Biochemist: We start with a 66-residue minibinder against 3-deoxy-D-manno-octulosonate 8-phosphate phosphatase from Thermoanaerobaculum.

The target sequence is: MAGDPLLLARAQKIRALILDVDGVLTDGRLYYTRQGESVKVFFSRDGFALKLAQNAGIRVGILSGRGGAVLRRRLHDLGVDPDLVVEESRDKAGDFARLCQKLALDFPQVAYMGDDIPDLPVFSLAGLALAPADAPEEVRARAHVVVPAPGGRGAVREAVVFLLKAQGIWDEVLRSWERRV

The starting design is: DDDDDEDLRELFRDVLKIIKELAKDSDFGPNQRFRVIGPDKNGKFLIFEVEIDENGKAKITLSVDD

This is the structural model for those sequences.
Amino acid sequence: MAGDPLLLARAQKIRALILDVDGVLTDGRLYYTRQGESVKVFFSRDGFALKLAQNAGIRVGILSGRGGAVLRRRLHDLGVDPDLVVEESRDKAGDFARLCQKLALDFPQVAYMGDDIPDLPVFSLAGLALAPADAPEEVRARAHVVVPAPGGRGAVREAVVFLLKAQGIWDEVLRSWERRV
Amino acid sequence: DDDDDEDLRELFRDVLKIIKELAKDSDFGPNQRFRVIGPDKNGKFLIFEVEIDENGKAKITLSVDD
């Protein structure tokens, strides 16, 4: 995984990271109140990593078959551009292509993380396809990278760190934080 | 509004139950932090910062946005 020259070459081209939500930013569990209102659980290190990615110039987008106000609140707090958020997607490959057009990026410049069969059409297009460690075997087998963390518990952080290392900027990110007192 | 206050307290209890179940999950370890968001009530959200200590106990901080 890390150190593969072909994977590193793909990661070096990446200028945007597009993410599924359920099973990627979350662990895939769906929580509701007794009144049927949505509650979502996010991993704080994934969120901080997305801020690091954006500060480093990697655009962040969302491509989800679900959606809702709770998701939008999380994304707002992370500074994700709402124009790069697709909720309730019925055609993930088509919506991925539309997001790339909005980004003015070619497919080889855009990474995608997904965890399930509906994500496979996007894996066929993306310049770098990533899956969490706990994705099903058929999804993991078709990803370029399987990160060593499960969805909703570090998978997104691992994806960001992989990209920043491949682009040679991770060490400077760490040093910039070490200089803070 | 008393009905709004009671609804918010019920929602708070529902979310705390979710957090208690998360804290029991053996997949969580020390130094892991979660942000639990929801529900949405007229543009206001319950937002919890949850940290699991080395003994498996949750430290919870709540904010309610206007």

How does it sit?

Structural biologist: Every structure and binding effect here is computed, not measured. The binder's first strand pairs with the target's backbone at Lys40, Phe42 and Ser44. Its helix lies against target Tyr31, Thr33, Arg34, Val39 and Val41, while its other strands reach the target helix bearing Ala69, Val70 and Arg73.

Biochemist: Binder Phe45 rests on target Ala69, Val70 and Arg73, binder Ile47 on that same arginine, and binder Glu49 grazes target Ser44. Give me a call on F45Y, I47F and E49L: keep, cut, or indifferent?

Structural biologist: Cut; predicted binding worsens. The tyrosine loses target Val70, while the other two keep their partners. Larger rings may fit poorly against the target helix, but no substitution is isolated.

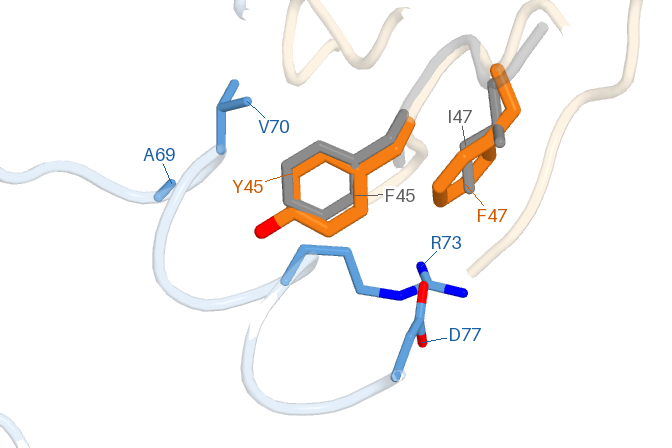
F45Y and I47F beside target Ala69, Val70 and Arg73, with old side chains gray, new ones orange and target residues blue. Throughout, dashed lines are the polar contacts of just the one model drawn; the description keeps to bonds found in a majority of the models.

Biochemist: Binder Ile18 touches target Tyr31 and Val39, binder Leu22 meets target Val41, and binder Ile37 pairs with target Lys40 while resting on Phe42, Val70 and Arg74. Do I18L, L22A and I37T make it bind better?

Structural biologist: No, it is predicted to bind far worse. The mutant cannot be placed reliably, so there are no new contacts to read. Alanine and threonine both offer less hydrophobic surface, which may be the cause.

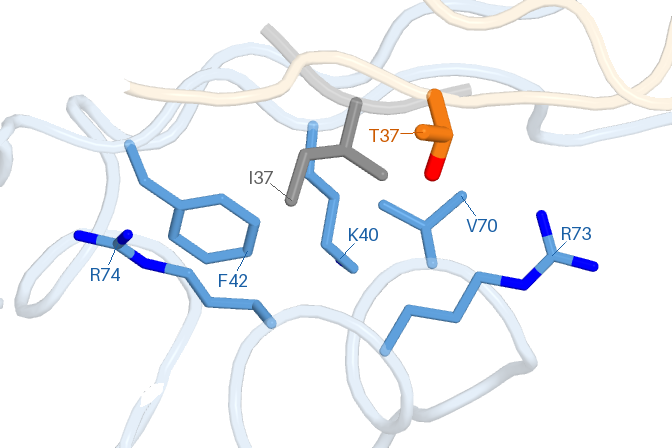
I37T among target Lys40, Phe42, Val70 and Arg74.

Biochemist: Binder Glu10 forms a salt bridge with target Arg34, and binder Asp27 leans on target Arg153. Suppose E10R and D27E were introduced. What would happen?

Structural biologist: Probably little change in predicted binding. The new arginine bridges to target Glu37 and hydrogen-bonds to Gln35, while the glutamate bridges to target Arg29 and makes a backbone hydrogen bond with Arg153. These gains may merely offset the lost bridge, and the start remains the running best.

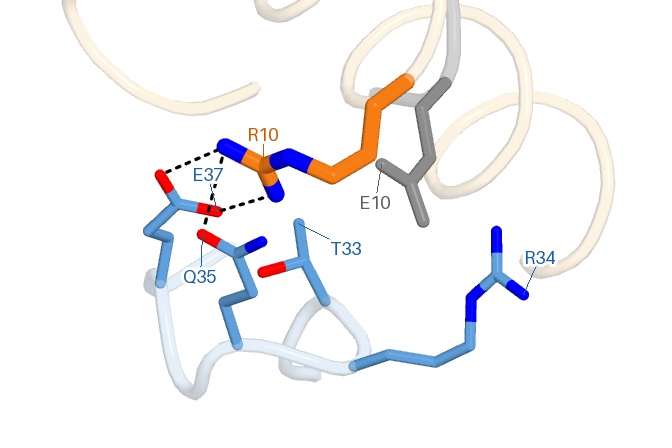
E10R near target Arg34, Gln35 and Glu37.

Biochemist: Binder Arg33 pairs through its backbone with target Ser44, and binder Phe45 covers target Ala69, Val70 and Arg73. How do R33Y and F45E look?

Structural biologist: Very poor; modelled binding deteriorates sharply, and no trustworthy arrangement emerges. Putting a charge against the target's alanine and valine is plausibly costly, though the tyrosine could contribute.

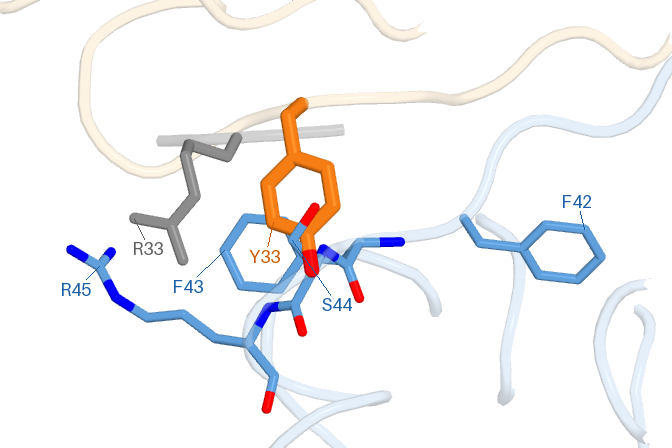
R33Y, laid onto the earlier design's pose, beside target Phe43, Ser44 and Arg45.

Biochemist: Binder Asp25 bridges to target Arg29. Binder Arg35 pairs with target Phe42 but sits near the like-charged Arg74. With D25E and R35E, would this become a poorer binder?

Structural biologist: No, it is predicted to be about as good. Binder Glu25 keeps its bridge, and binder Glu35 adds one to target Arg74, plus a hydrogen bond to Ser44. The contacts don't explain why that brings no benefit, and neither substitution is kept.

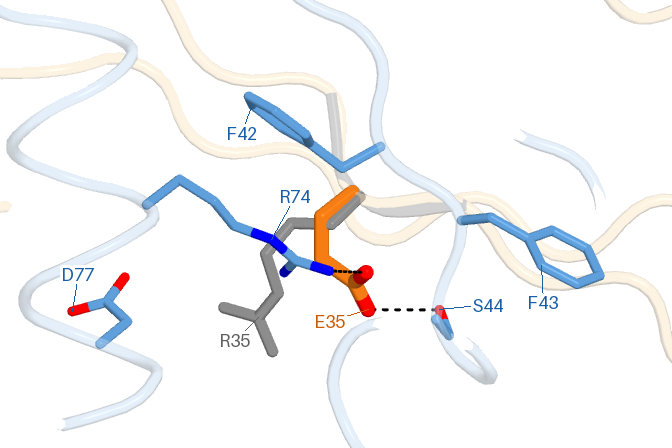
R35E beside target Phe42, Ser44 and Arg74.

Biochemist: Binder Val36 contacts target Val41, and binder Pro39 lies against target Thr33 and Glu37. Are V36I and P39Q bad news?

Structural biologist: No, good news: predicted binding improves, making this mutant the running best. The isoleucine stays on target Val41, and the glutamine pairs backbone to backbone with target Ser38. Proline lacks an amide hydrogen, so replacing it probably extends the strand pairing, although the larger isoleucine may also help.

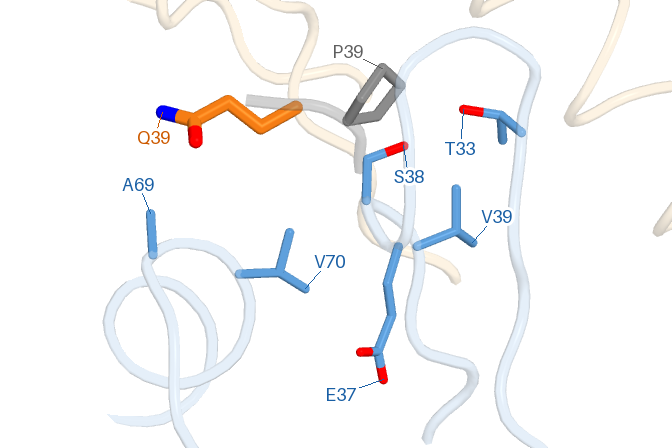
P39Q near target Thr33, Glu37 and Ser38.

Biochemist: In that design, binder Phe28 skims target Arg29 and Arg153, and binder Ile37 nestles among target Phe42, Val70, Arg73 and Arg74. Your call on F28W and I37Q?

Structural biologist: Cut; computed binding worsens greatly. The tryptophan only brushes target Arg153. The glutamine keeps the strand pairing and hydrogen-bonds to target Val70's backbone, but no longer fits snugly against Val70 or Arg73. I suspect a polar group suits this partly hydrophobic site badly, which would also fit the earlier threonine mutant.

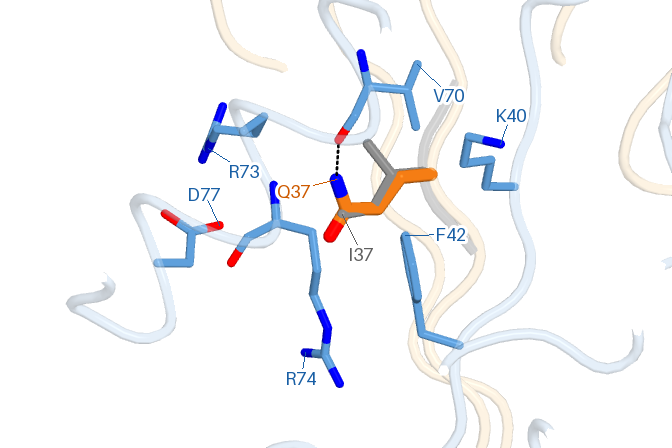
I37Q among target Phe42, Val70, Arg73 and Arg74.

Biochemist: Binder Asp7 has a backbone hydrogen bond with target Gln35, binder Asp27 grazes target Arg153, and binder Arg33 lies near target Arg45. Do D7E, D27L and R33E improve binding?

Structural biologist: No, predicted binding stays about the same, so the running best stands. Binder Glu7 hydrogen-bonds to target Gln35, the leucine has no lasting partner, and binder Glu33 stays paired with target Ser44. Removing the like-charge pair brings no evident gain in this combination.

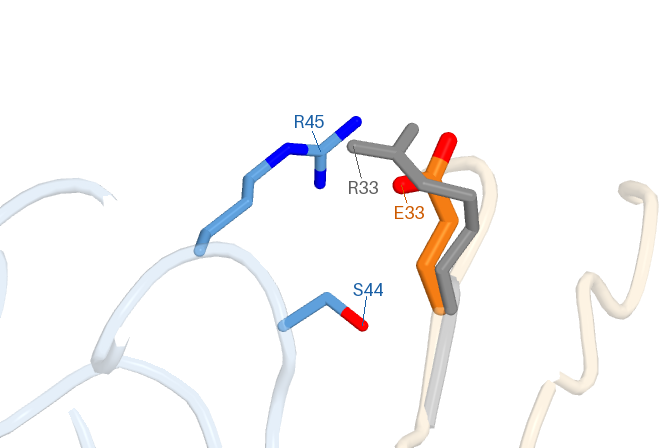
R33E beside target Ser44 and Arg45.

Biochemist: Suppose R33E, at that same spot by target Ser44 and Arg45, came with I47P, where the isoleucine lightly touches target Arg73. What would happen?

Structural biologist: Binding would be expected to weaken. The glutamate keeps the backbone pairing, and the proline still grazes target Arg73. Since the previous mutant tolerates R33E, I suspect proline disturbs the binder's second strand.

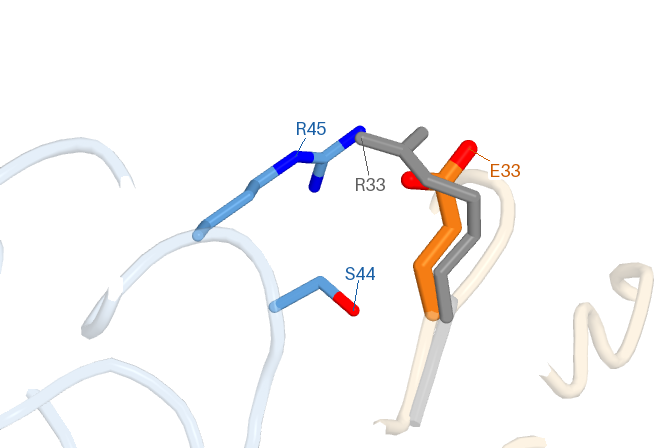
R33E with target Ser44 and Arg45.

Biochemist: Binder Arg13 sits near target Arg34, binder Arg33 near target Arg45, and binder Asp40 just reaches target Gln35. How do R13E, R33E and D40T look?

Structural biologist: Promising: predicted binding improves, and all three join the running best. Binder Glu13 bridges to target Arg34, though binder Glu10 gives up its own bridge there. Binder Glu33 keeps the strand pairing, and the threonine remains peripheral. Relieving repulsion at both arginines is a likely reason, but no single substitution can take the credit.

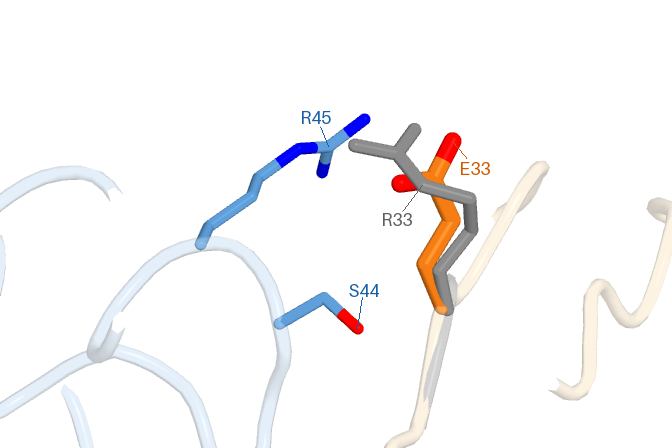
R33E next to target Ser44 and Arg45.

Biochemist: Binder Asp7 now hydrogen-bonds to target Gln35, binder Ser26 in the loop has no stable partner, and binder Arg35 still neighbors target Arg74. Would D7E, S26R and R35E make a poorer binder?

Structural biologist: No, about as good as before, by prediction. Binder Glu7 touches target Gln35 without the hydrogen bond, and the new arginine finds no partner. Binder Glu35 rests on target Arg74, this time without a salt bridge. Charge at that position seems to matter little, and nothing carries forward.

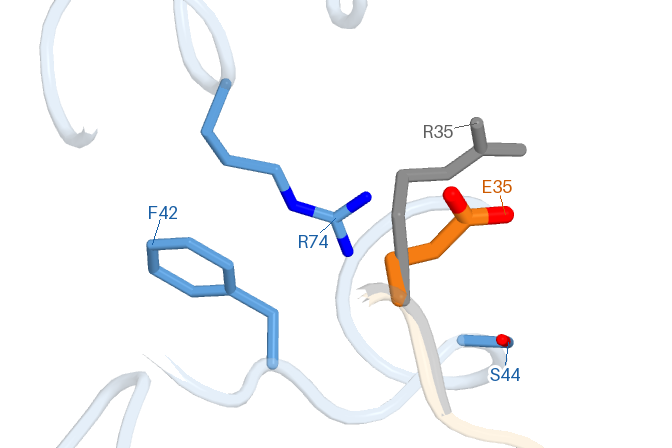
R35E near target Phe42, Ser44 and Arg74.

Biochemist: Binder Asp14 touches target Thr33 and bridges to Arg34, binder Asp25 skims target Arg29, and binder Gln39 pairs with target Ser38. Are D14E, D25E and Q39V bad news?

Structural biologist: Neither good nor bad for predicted binding, so none is kept. Binder Glu14 lets go of target Arg34, while binder Glu25 bridges to target Arg29 and Arg153. The valine preserves the backbone pairing and reaches target Ala69 and Val70. Gains and losses may cancel.

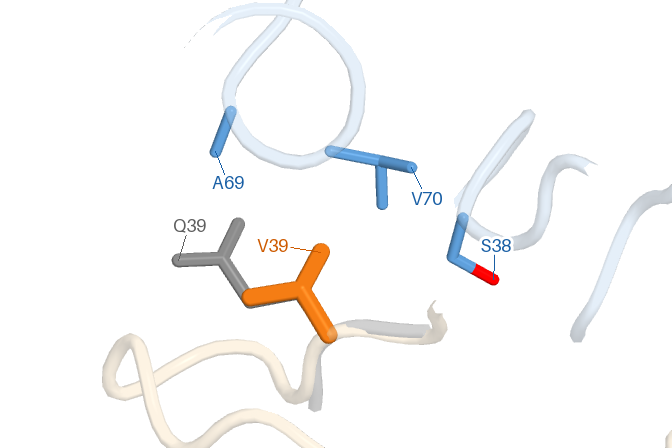
Q39V beside target Ser38, Ala69 and Val70.

Biochemist: Binder Ile18 lies on target Tyr31 and Val39, binder Asn31 brushes target Arg45, and binder Ile37 meets target Phe42, Val70, Arg73 and Arg74. Keep, cut, or indifferent for I18H, N31S and I37L?

Structural biologist: Cut; modelled binding worsens. The histidine hydrogen-bonds to target Tyr32's backbone but loses Val39, the serine changes little, and the leucine loses target Val70. Binder Gln39 also loses its pairing with target Ser38. The shape of one or both isoleucines probably matters.

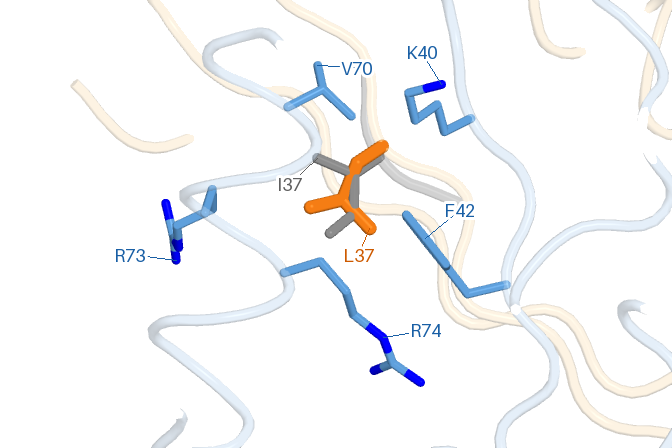
I37L among target Phe42, Val70, Arg73 and Arg74.

Biochemist: Binder Asp7 hydrogen-bonds to target Gln35, and binder Phe34 sits against target Val41, Phe43 and Arg153. Do D7H and F34Y make it bind better?

Structural biologist: No, computed binding stays about level, leaving the running best unchanged. The histidine keeps the aspartate's contacts. The tyrosine loses target Arg153 but holds Val41 and Phe43, which are probably the ring's more important partners.

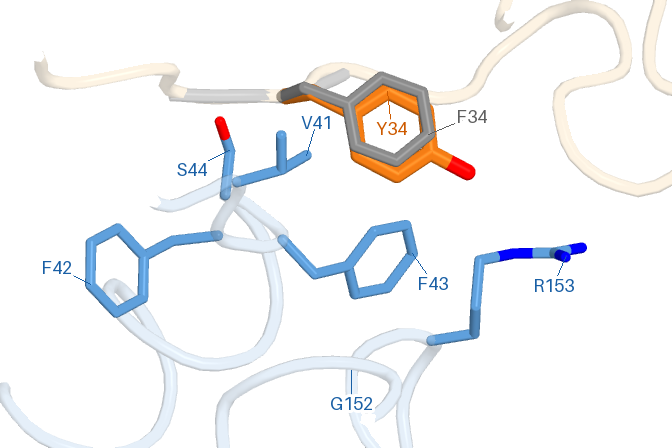
F34Y beside target Val41, Phe43 and Arg153.

Biochemist: Take binder Asp7 again, on target Gln35, and binder Thr61, which has no consistent target contact from the third strand. What would D7E and T61I do?

Structural biologist: Probably very little to predicted binding. The glutamate touches target Gln35 but drops the hydrogen bond, and the isoleucine stays out of the interface. That bond appears dispensable.

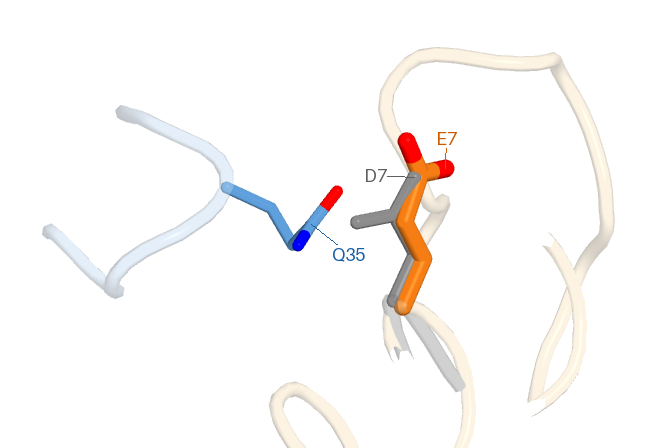
D7E beside target Gln35.

Biochemist: Which design comes out best overall?

Structural biologist: The one carrying R13E, R33E, V36I, P39Q and D40T. It is predicted to bind far better than the start, with a confidently modelled interface.

Its sequence is: DDDDDEDLRELFEDVLKIIKELAKDSDFGPNQEFRIIGQTKNGKFLIFEVEIDENGKAKITLSVDD

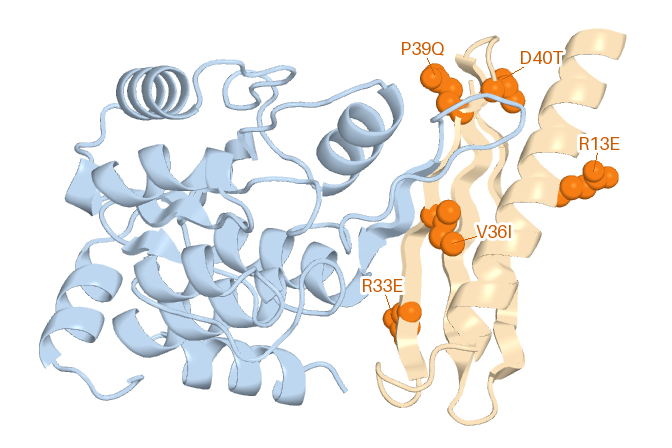
The whole final complex, with the target pale blue, the binder pale orange and side chains that differ from the start as orange spheres.

Biochemist: So what does this target want from a binder?

Structural biologist: The predictions favor a strand whose positions 33, 35, 37 and 39 pair with target Ser44, Phe42, Lys40 and Ser38. Either glutamine or valine at 39 supplies the pairing that proline lacks. Around that strand they favor hydrophobic binder side chains: isoleucines at 18, 36 and 37, an aromatic ring at 34 and phenylalanine at 45. Near target Arg34 and Arg45, they favor acidic residues over arginines at binder positions 13 and 33, although extra salt bridges elsewhere bring no clear gain.

They argue against polar residues at binder positions 18 and 37, a charge at 45 and proline at 47. Because every mutant combines substitutions, each of these single-position preferences remains an inference.